Substitutions in a nanobody directed at PsbQ

The target is the photosystem II protein PsbQ from Spirulina: MHGLPYVVFIAALSALTSSCAASRLLQCNNLVAIANGATAEIEILTEDQNTQDPLIWLQAADTLDKAAQDMQTLGLDDPQLQQYQGEFVTMYTEIAKATRAYSQSYKELNREGVDVAKVKLEQAVQRETDLVDGVNTYCAAN

The starting nanobody, numbered sequentially along its chain, is: QVQLVESGGGLVQAGGSLRLSCAASGSIASISAMGWYRQAPGKQRELVAAISSRGITKYADSVKGRFTLSRDNAKNTVYLQMNSLKPEDTAVYYCNVGGRLGYWGQGTQVTVSS

A model of the two together, with the target as the first chain:
Amino acid sequence: MHGLPYVVFIAALSALTSSCAASRLLQCNNLVAIANGATAEIEILTEDQNTQDPLIWLQAADTLDKAAQDMQTLGLDDPQLQQYQGEFVTMYTEIAKATRAYSQSYKELNREGVDVAKVKLEQAVQRETDLVDGVNTYCAAN
Amino acid sequence: QVQLVESGGGLVQAGGSLRLSCAASGSIASISAMGWYRQAPGKQRELVAAISSRGITKYADSVKGRFTLSRDNAKNTVYLQMNSLKPEDTAVYYCNVGGRLGYWGQGTQVTVSS
């Protein structure tokens, strides 16, 4: 268990509503599609792979940079969703940066660099829980 | 504006086939994984199939060999070809791979009669 502590984003099934009247729900679903797509992409990438392979971690970082770009270009006009959009972009960017630093330090056999990158990754991943809970609460309040 | 639109559901007899489509409109060409989950009344939703941006697919065990997920990146569309349908495939199908974030759309109803 010496790879990055990437939390496999386990599906916590949210209650589905049948309401489809609000433009906010459409924006919610578009934001969620990007975020859940990025999670699923990383899960597929890392399934049955040696998570100590630096190439796998670089591909995961590329996926998160792509998700940040997709999230940033998503057209939202709801101010709360715009705030979540920015938080996802920041989070993805920070995780990708920490992941690349981990991959580089691992390739260089730099133990201190690996440890620093792990701490930064853990910190960035911890903010995901609050962000996910916020989006789910906000979008479900319809 | 980006929209994900599910279509292709319907009523079909057991053993039949349906093809679901999920089209993304707008500038969402770089969406990572796409796919489908389903939810039957009174049951937890389950992932049916996912396809990565690189074309790698995953399927629920219950649909392997019967369902095929494919992706047309030029049209930002995924297709779920459902063959040899069984009554237990009856559910609302949603164009979302699931995850910790919810989904608040209508989906497309698939009903398989005996």

All structures and binding outcomes here are computed predictions, not measurements.

Round 1 introduces S32D/I56V/R100F. The binder's S32 (CDR1) lies against target E41, and its I56 (CDR2) against target I44. Its R100 (CDR3) forms a salt bridge with target E128 and hydrogen bonds to T129 and N136. The set is predicted to be severely damaging, and no reliable binding mode emerges. Phenylalanine cannot replace the salt bridge and aspartate may repel E41, but the effects are not separable.

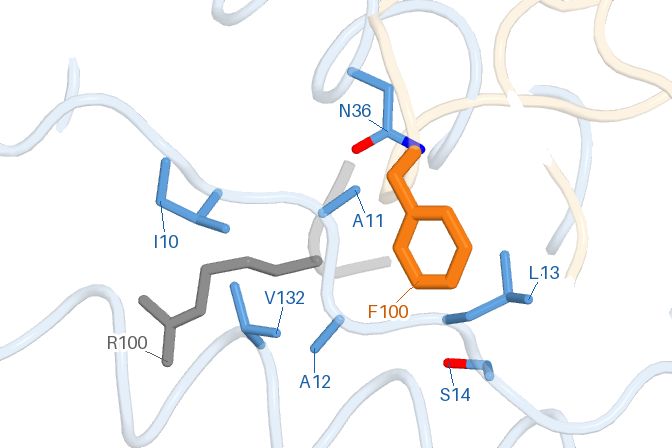
R100F overlaid on the parent's pose near target L13, N36 and V132, with the old side chain gray, the new one orange and target residues blue. Only one of the repeated predictions is pictured each time, with dashes for its possible hydrogen bonds; the text goes by what most predictions agree on, which may be fewer bonds.

Round 2 tests N96L/G98P/G102K in CDR3. The binder's N96 and the backbone of G98 hydrogen-bond to target N36, and the backbone of G102 to target N136. The variant is a better predicted binder and becomes the parent. Its L96 packs against target V32, A33 and N36, P98 only grazes N36, and K102 keeps the backbone bond. Binder V97 and W104 give up some packing. Leucine may suit this partly nonpolar helix face, and replacing glycines may stiffen the loop, though no substitution can take sole credit.

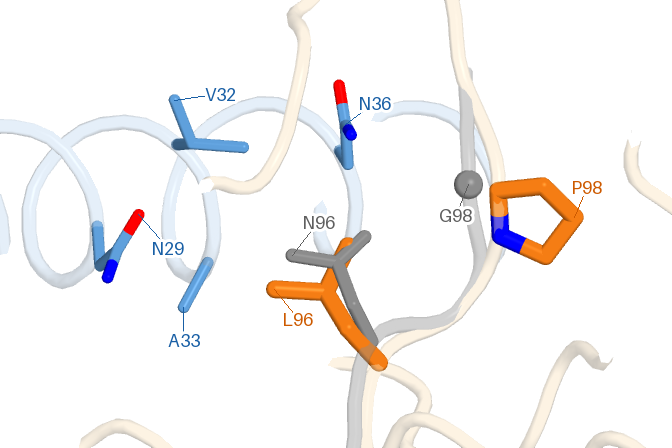
N96L and G98P beside target N29, V32, A33 and N36.

Round 3 brings G99D/R100F/L101F to CDR3. Binder G99 brushes target N36, while R100 has its polar contacts and packs on target V132. Binder L101 sits against target V32, V132 and V135, its backbone bonded to N36. The predicted effect is strongly negative, and the complex cannot be modelled with confidence. Lost charge pairing and crowding are both plausible causes.

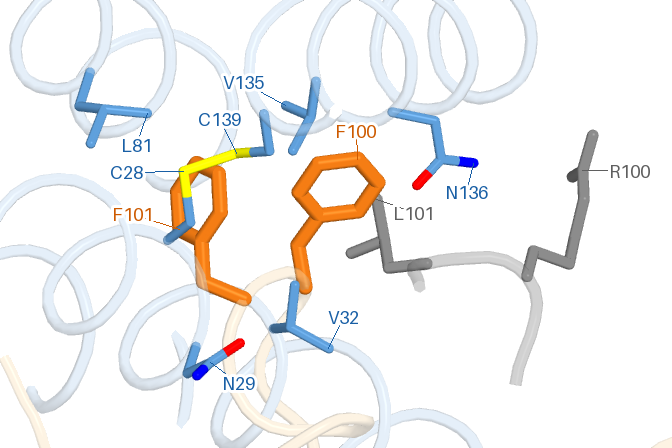
L101F and R100F overlaid on the parent's pose, with target V32, V135 and N136.

In round 4, G99M alone replaces the binder glycine that skims target N36. It is predicted to be highly deleterious, leaving no dependable pose. So marginal a contact explains little; the loop may need glycine's small size or unusual backbone angles.

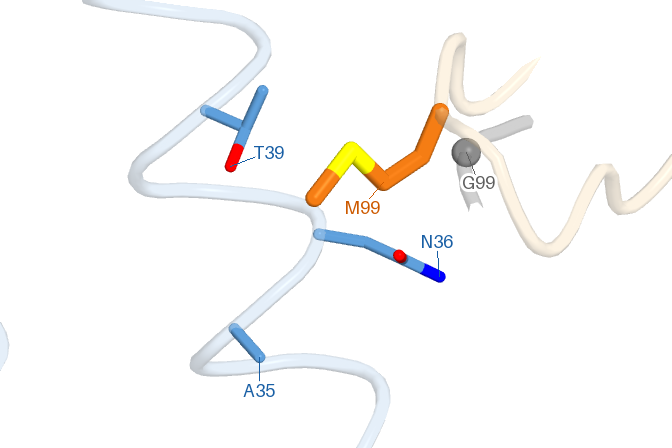
G99M with target A35, N36 and T39.

Round 5 combines S32R/R100I/L101F. In this parent, binder S32 rests on target G37, R100 pairs with target E128, and L101 contacts the target's valines. The result is a much poorer predicted binder with no trustworthy placement. Again, the salt-bridging arginine is removed while bulk is added at closely packed positions, and either could be responsible.

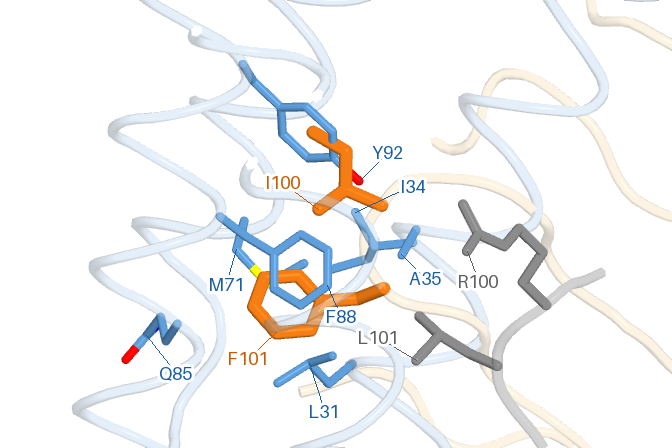
L101F and R100I overlaid on the parent's pose, with target L31, A35 and F88.

Round 6 makes I28H/S32K/S52H in CDR1 and CDR2, where the original residues pack on target I34, G37 and I44, respectively. Together they are predicted to be very damaging, and docking becomes uncertain. These bulky polar groups may fit poorly against a nonpolar stretch of helix.

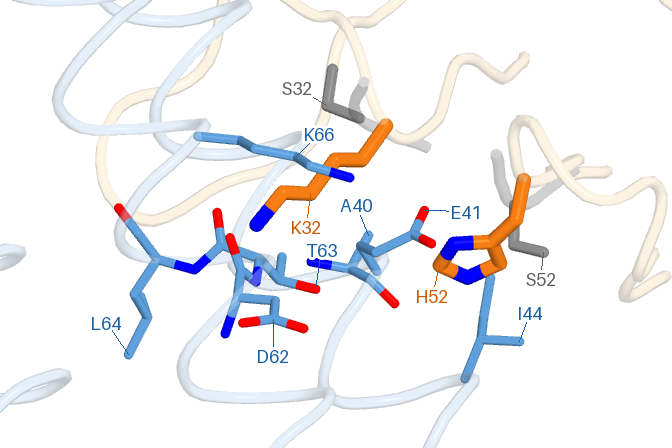
S32K and S52H overlaid on the parent's pose, near target E41, I44 and K66.

Round 7 applies P98S to the binder proline at the edge of target N36. The predicted effect is sharply negative, with no credible pose. Direct contacts do not explain this. Proline may help shape the parent's CDR3, although glycine served here in the starting loop.

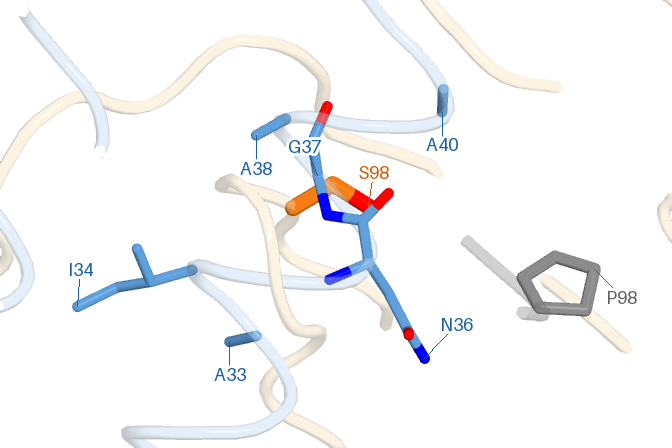
P98S beside target A33, N36 and G37.

Round 8 tries I31K/R54S/L101T. Binder I31 (CDR1) packs on target K66, R54 (CDR2) forms a salt bridge with target E41, and L101 occupies the valine patch. Predicted binding is far poorer, and the nanobody finds no convincing position. Lysine may repel K66, and threonine would cover less of the patch, but neither is tested alone.

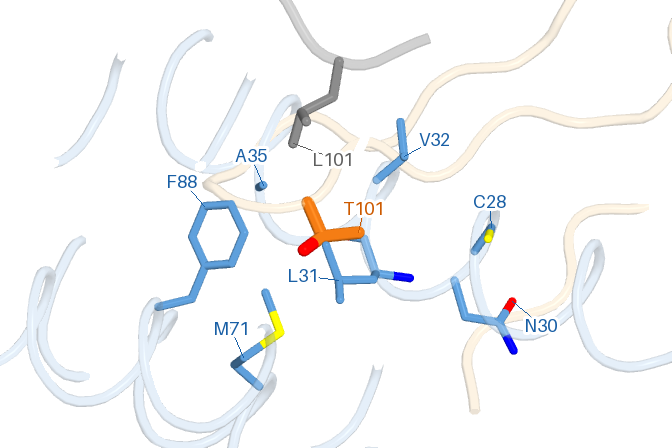
L101T overlaid on the parent's pose, with target V32, A35 and F88.

Round 9 introduces I31G/L96D/L101R, replacing binder side chains that pack on target K66, on V32, A33 and N36, and on the valine patch, respectively. The combination is predicted to be strongly deleterious and yields no reliable complex. Burying charges against largely nonpolar surface is probably costly.

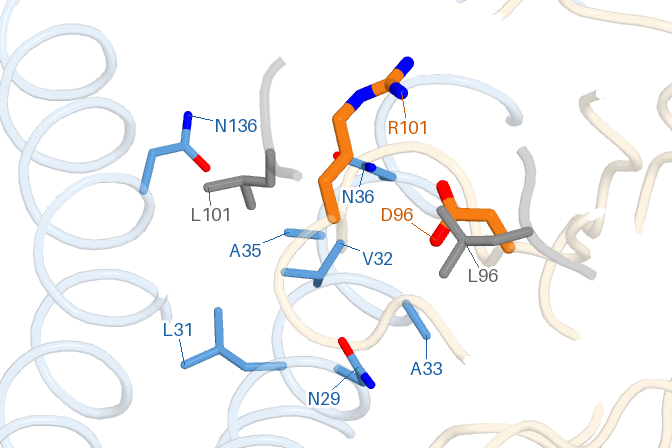
L101R and L96D overlaid on the parent's pose, near target V32, A33 and N36.

In round 10, Y103I changes the CDR3 tyrosine that lies against target N29. This is predicted to be severely damaging, and the pose is no longer well defined. A flat aromatic ring may cover the asparagine, or support the loop, in a way that branched isoleucine cannot.

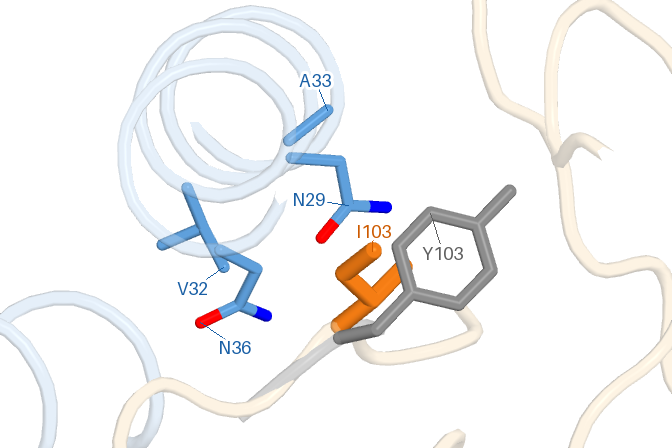
Y103I with target N29, V32 and A33.

Round 11 tests I28Q/I31L/L101I at binder residues touching target I34, K66 and the valine patch, respectively. The variant is a far poorer predicted binder, without a confident placement. The leucine and isoleucine exchanges preserve hydrophobicity, so shape may matter, though the polar glutamine could equally be at fault.

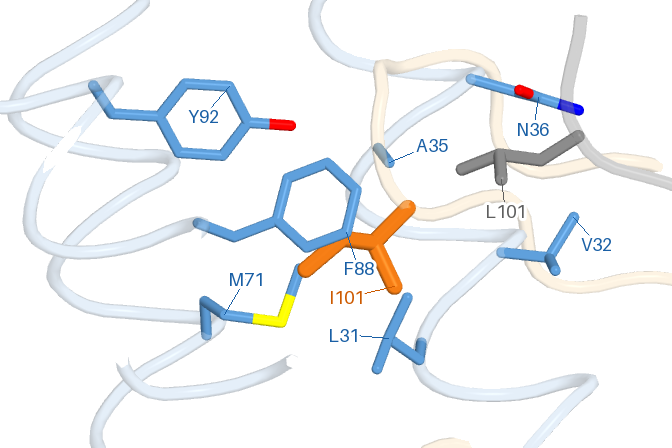
L101I overlaid on the parent's pose, with target V32, N36 and F88.

Round 12 makes S32L/S52N/L96D. The binder's serines pack on target G37 and I44, and its L96 on target V32, A33 and N36. The predicted effect is heavily negative, although a pose is still obtained. Binder L32 scarcely reaches G37, N52 packs on E41 and I44, and D96 has no stable partner. Binder V97 and Y103 gain contacts, but binder A33 loses its backbone hydrogen bonds to target G37 and E41. Leucine may push CDR1 off the helix while aspartate forfeits nonpolar packing.

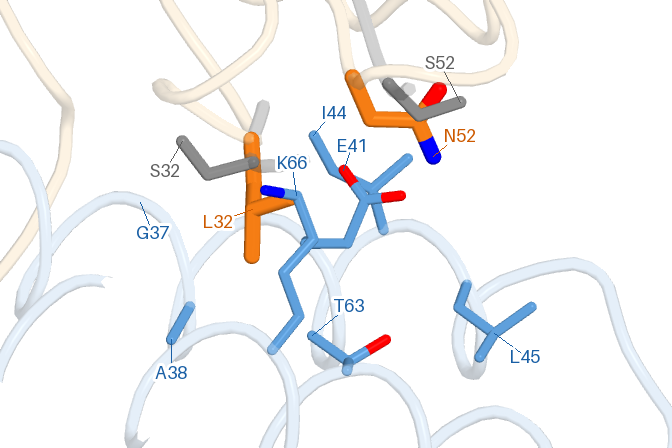
S32L and S52N near target G37, E41 and I44.

Round 13 isolates L101F, changing the binder leucine that meets target V32, V132 and V135. It is predicted to be highly deleterious, and no secure binding mode remains. The site probably fits leucine too closely to admit a rigid ring. This substitution could by itself account for rounds 3 and 5.

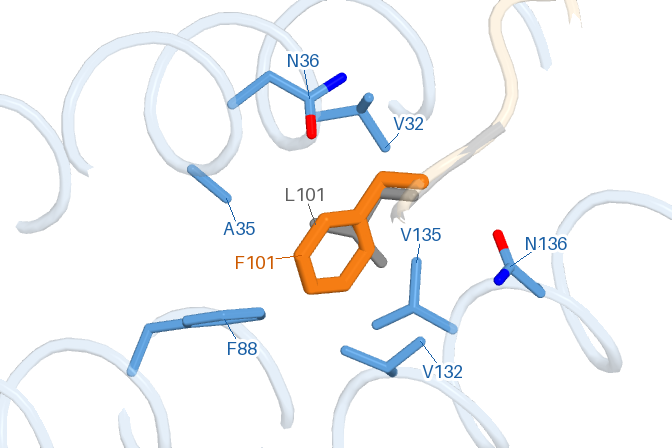
L101F among target V32, F88, V132 and V135.

Round 14 applies K102L to a binder residue whose backbone hydrogen-bonds to target N136. A much poorer predicted binder results, with an uncertain pose. Leucine could make the same bond, as glycine and lysine both do, so the contacts offer no explanation. A hydrophobic side chain may disturb the loop here.

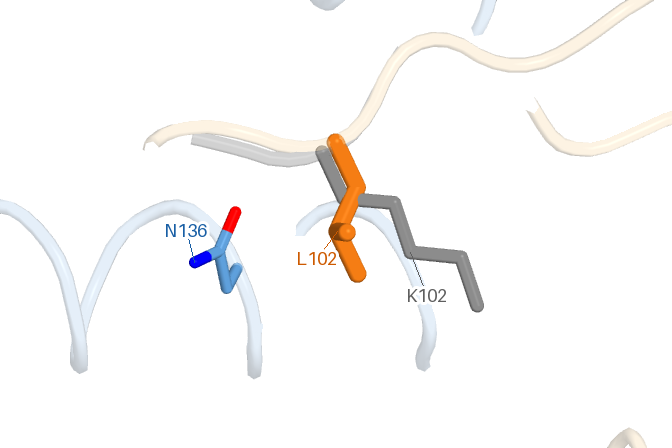
K102L beside target N136.

In round 15, R54T replaces the CDR2 arginine that forms a salt bridge with target E41. The substitution is predicted to be advantageous and is carried into the parent. Binder T54 makes only glancing contact with E41, and L96 no longer packs on target N36. The contacts do not explain the gain, but an exposed salt bridge may not repay the cost of immobilizing and desolvating arginine.

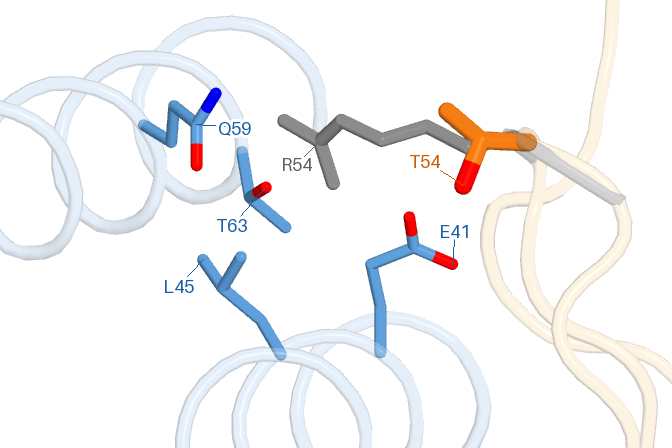
R54T with target E41, L45, Q59 and T63.

Round 16 tests S32A, at a binder serine that now packs on target E41. The change is predicted to be neutral, and the parent is retained. Alanine keeps the contact, suggesting that the hydroxyl is dispensable and a small side chain suffices.

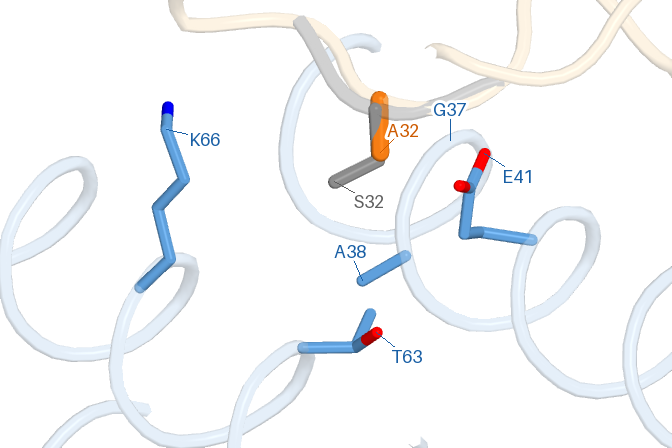
S32A near target G37, A38 and E41.

The best design carries R54T/N96L/G98P/G102K. It is a better predicted binder than the start, and its interface is modelled with moderate confidence.

Its sequence is: QVQLVESGGGLVQAGGSLRLSCAASGSIASISAMGWYRQAPGKQRELVAAISSTGITKYADSVKGRFTLSRDNAKNTVYLQMNSLKPEDTAVYYCLVPGRLKYWGQGTQVTVSS

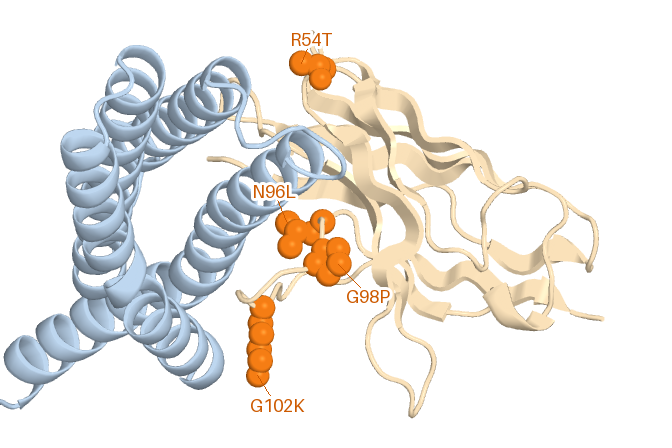
The final complex, with the target pale blue, the binder pale orange and side chains that differ from the start as orange spheres.

For this surface of PsbQ, the predictions favor a closely fitted CDR3. Binder position 101 suits leucine, set among target V32, F88, V132 and V135, and position 96 suits leucine against target V32 and A33. Binder R100 pairs with target E128, although its value is never tested alone. Single substitutions argue for keeping binder P98, G99, K102 and Y103, and framework W104 adds packing on target L25, C139 and A140.

Further along the target helix, the models favor small residues at binder positions 32 and 33, with the backbone of 33 bonded to target G37 and E41, and threonine over arginine at 54. Binder S52 and I56 cover target I44, and K58 pairs with target E47. The predictions disfavor enlarging binder G99 or L101 and, less directly, placing bulk at 32 or charge against the nonpolar patches.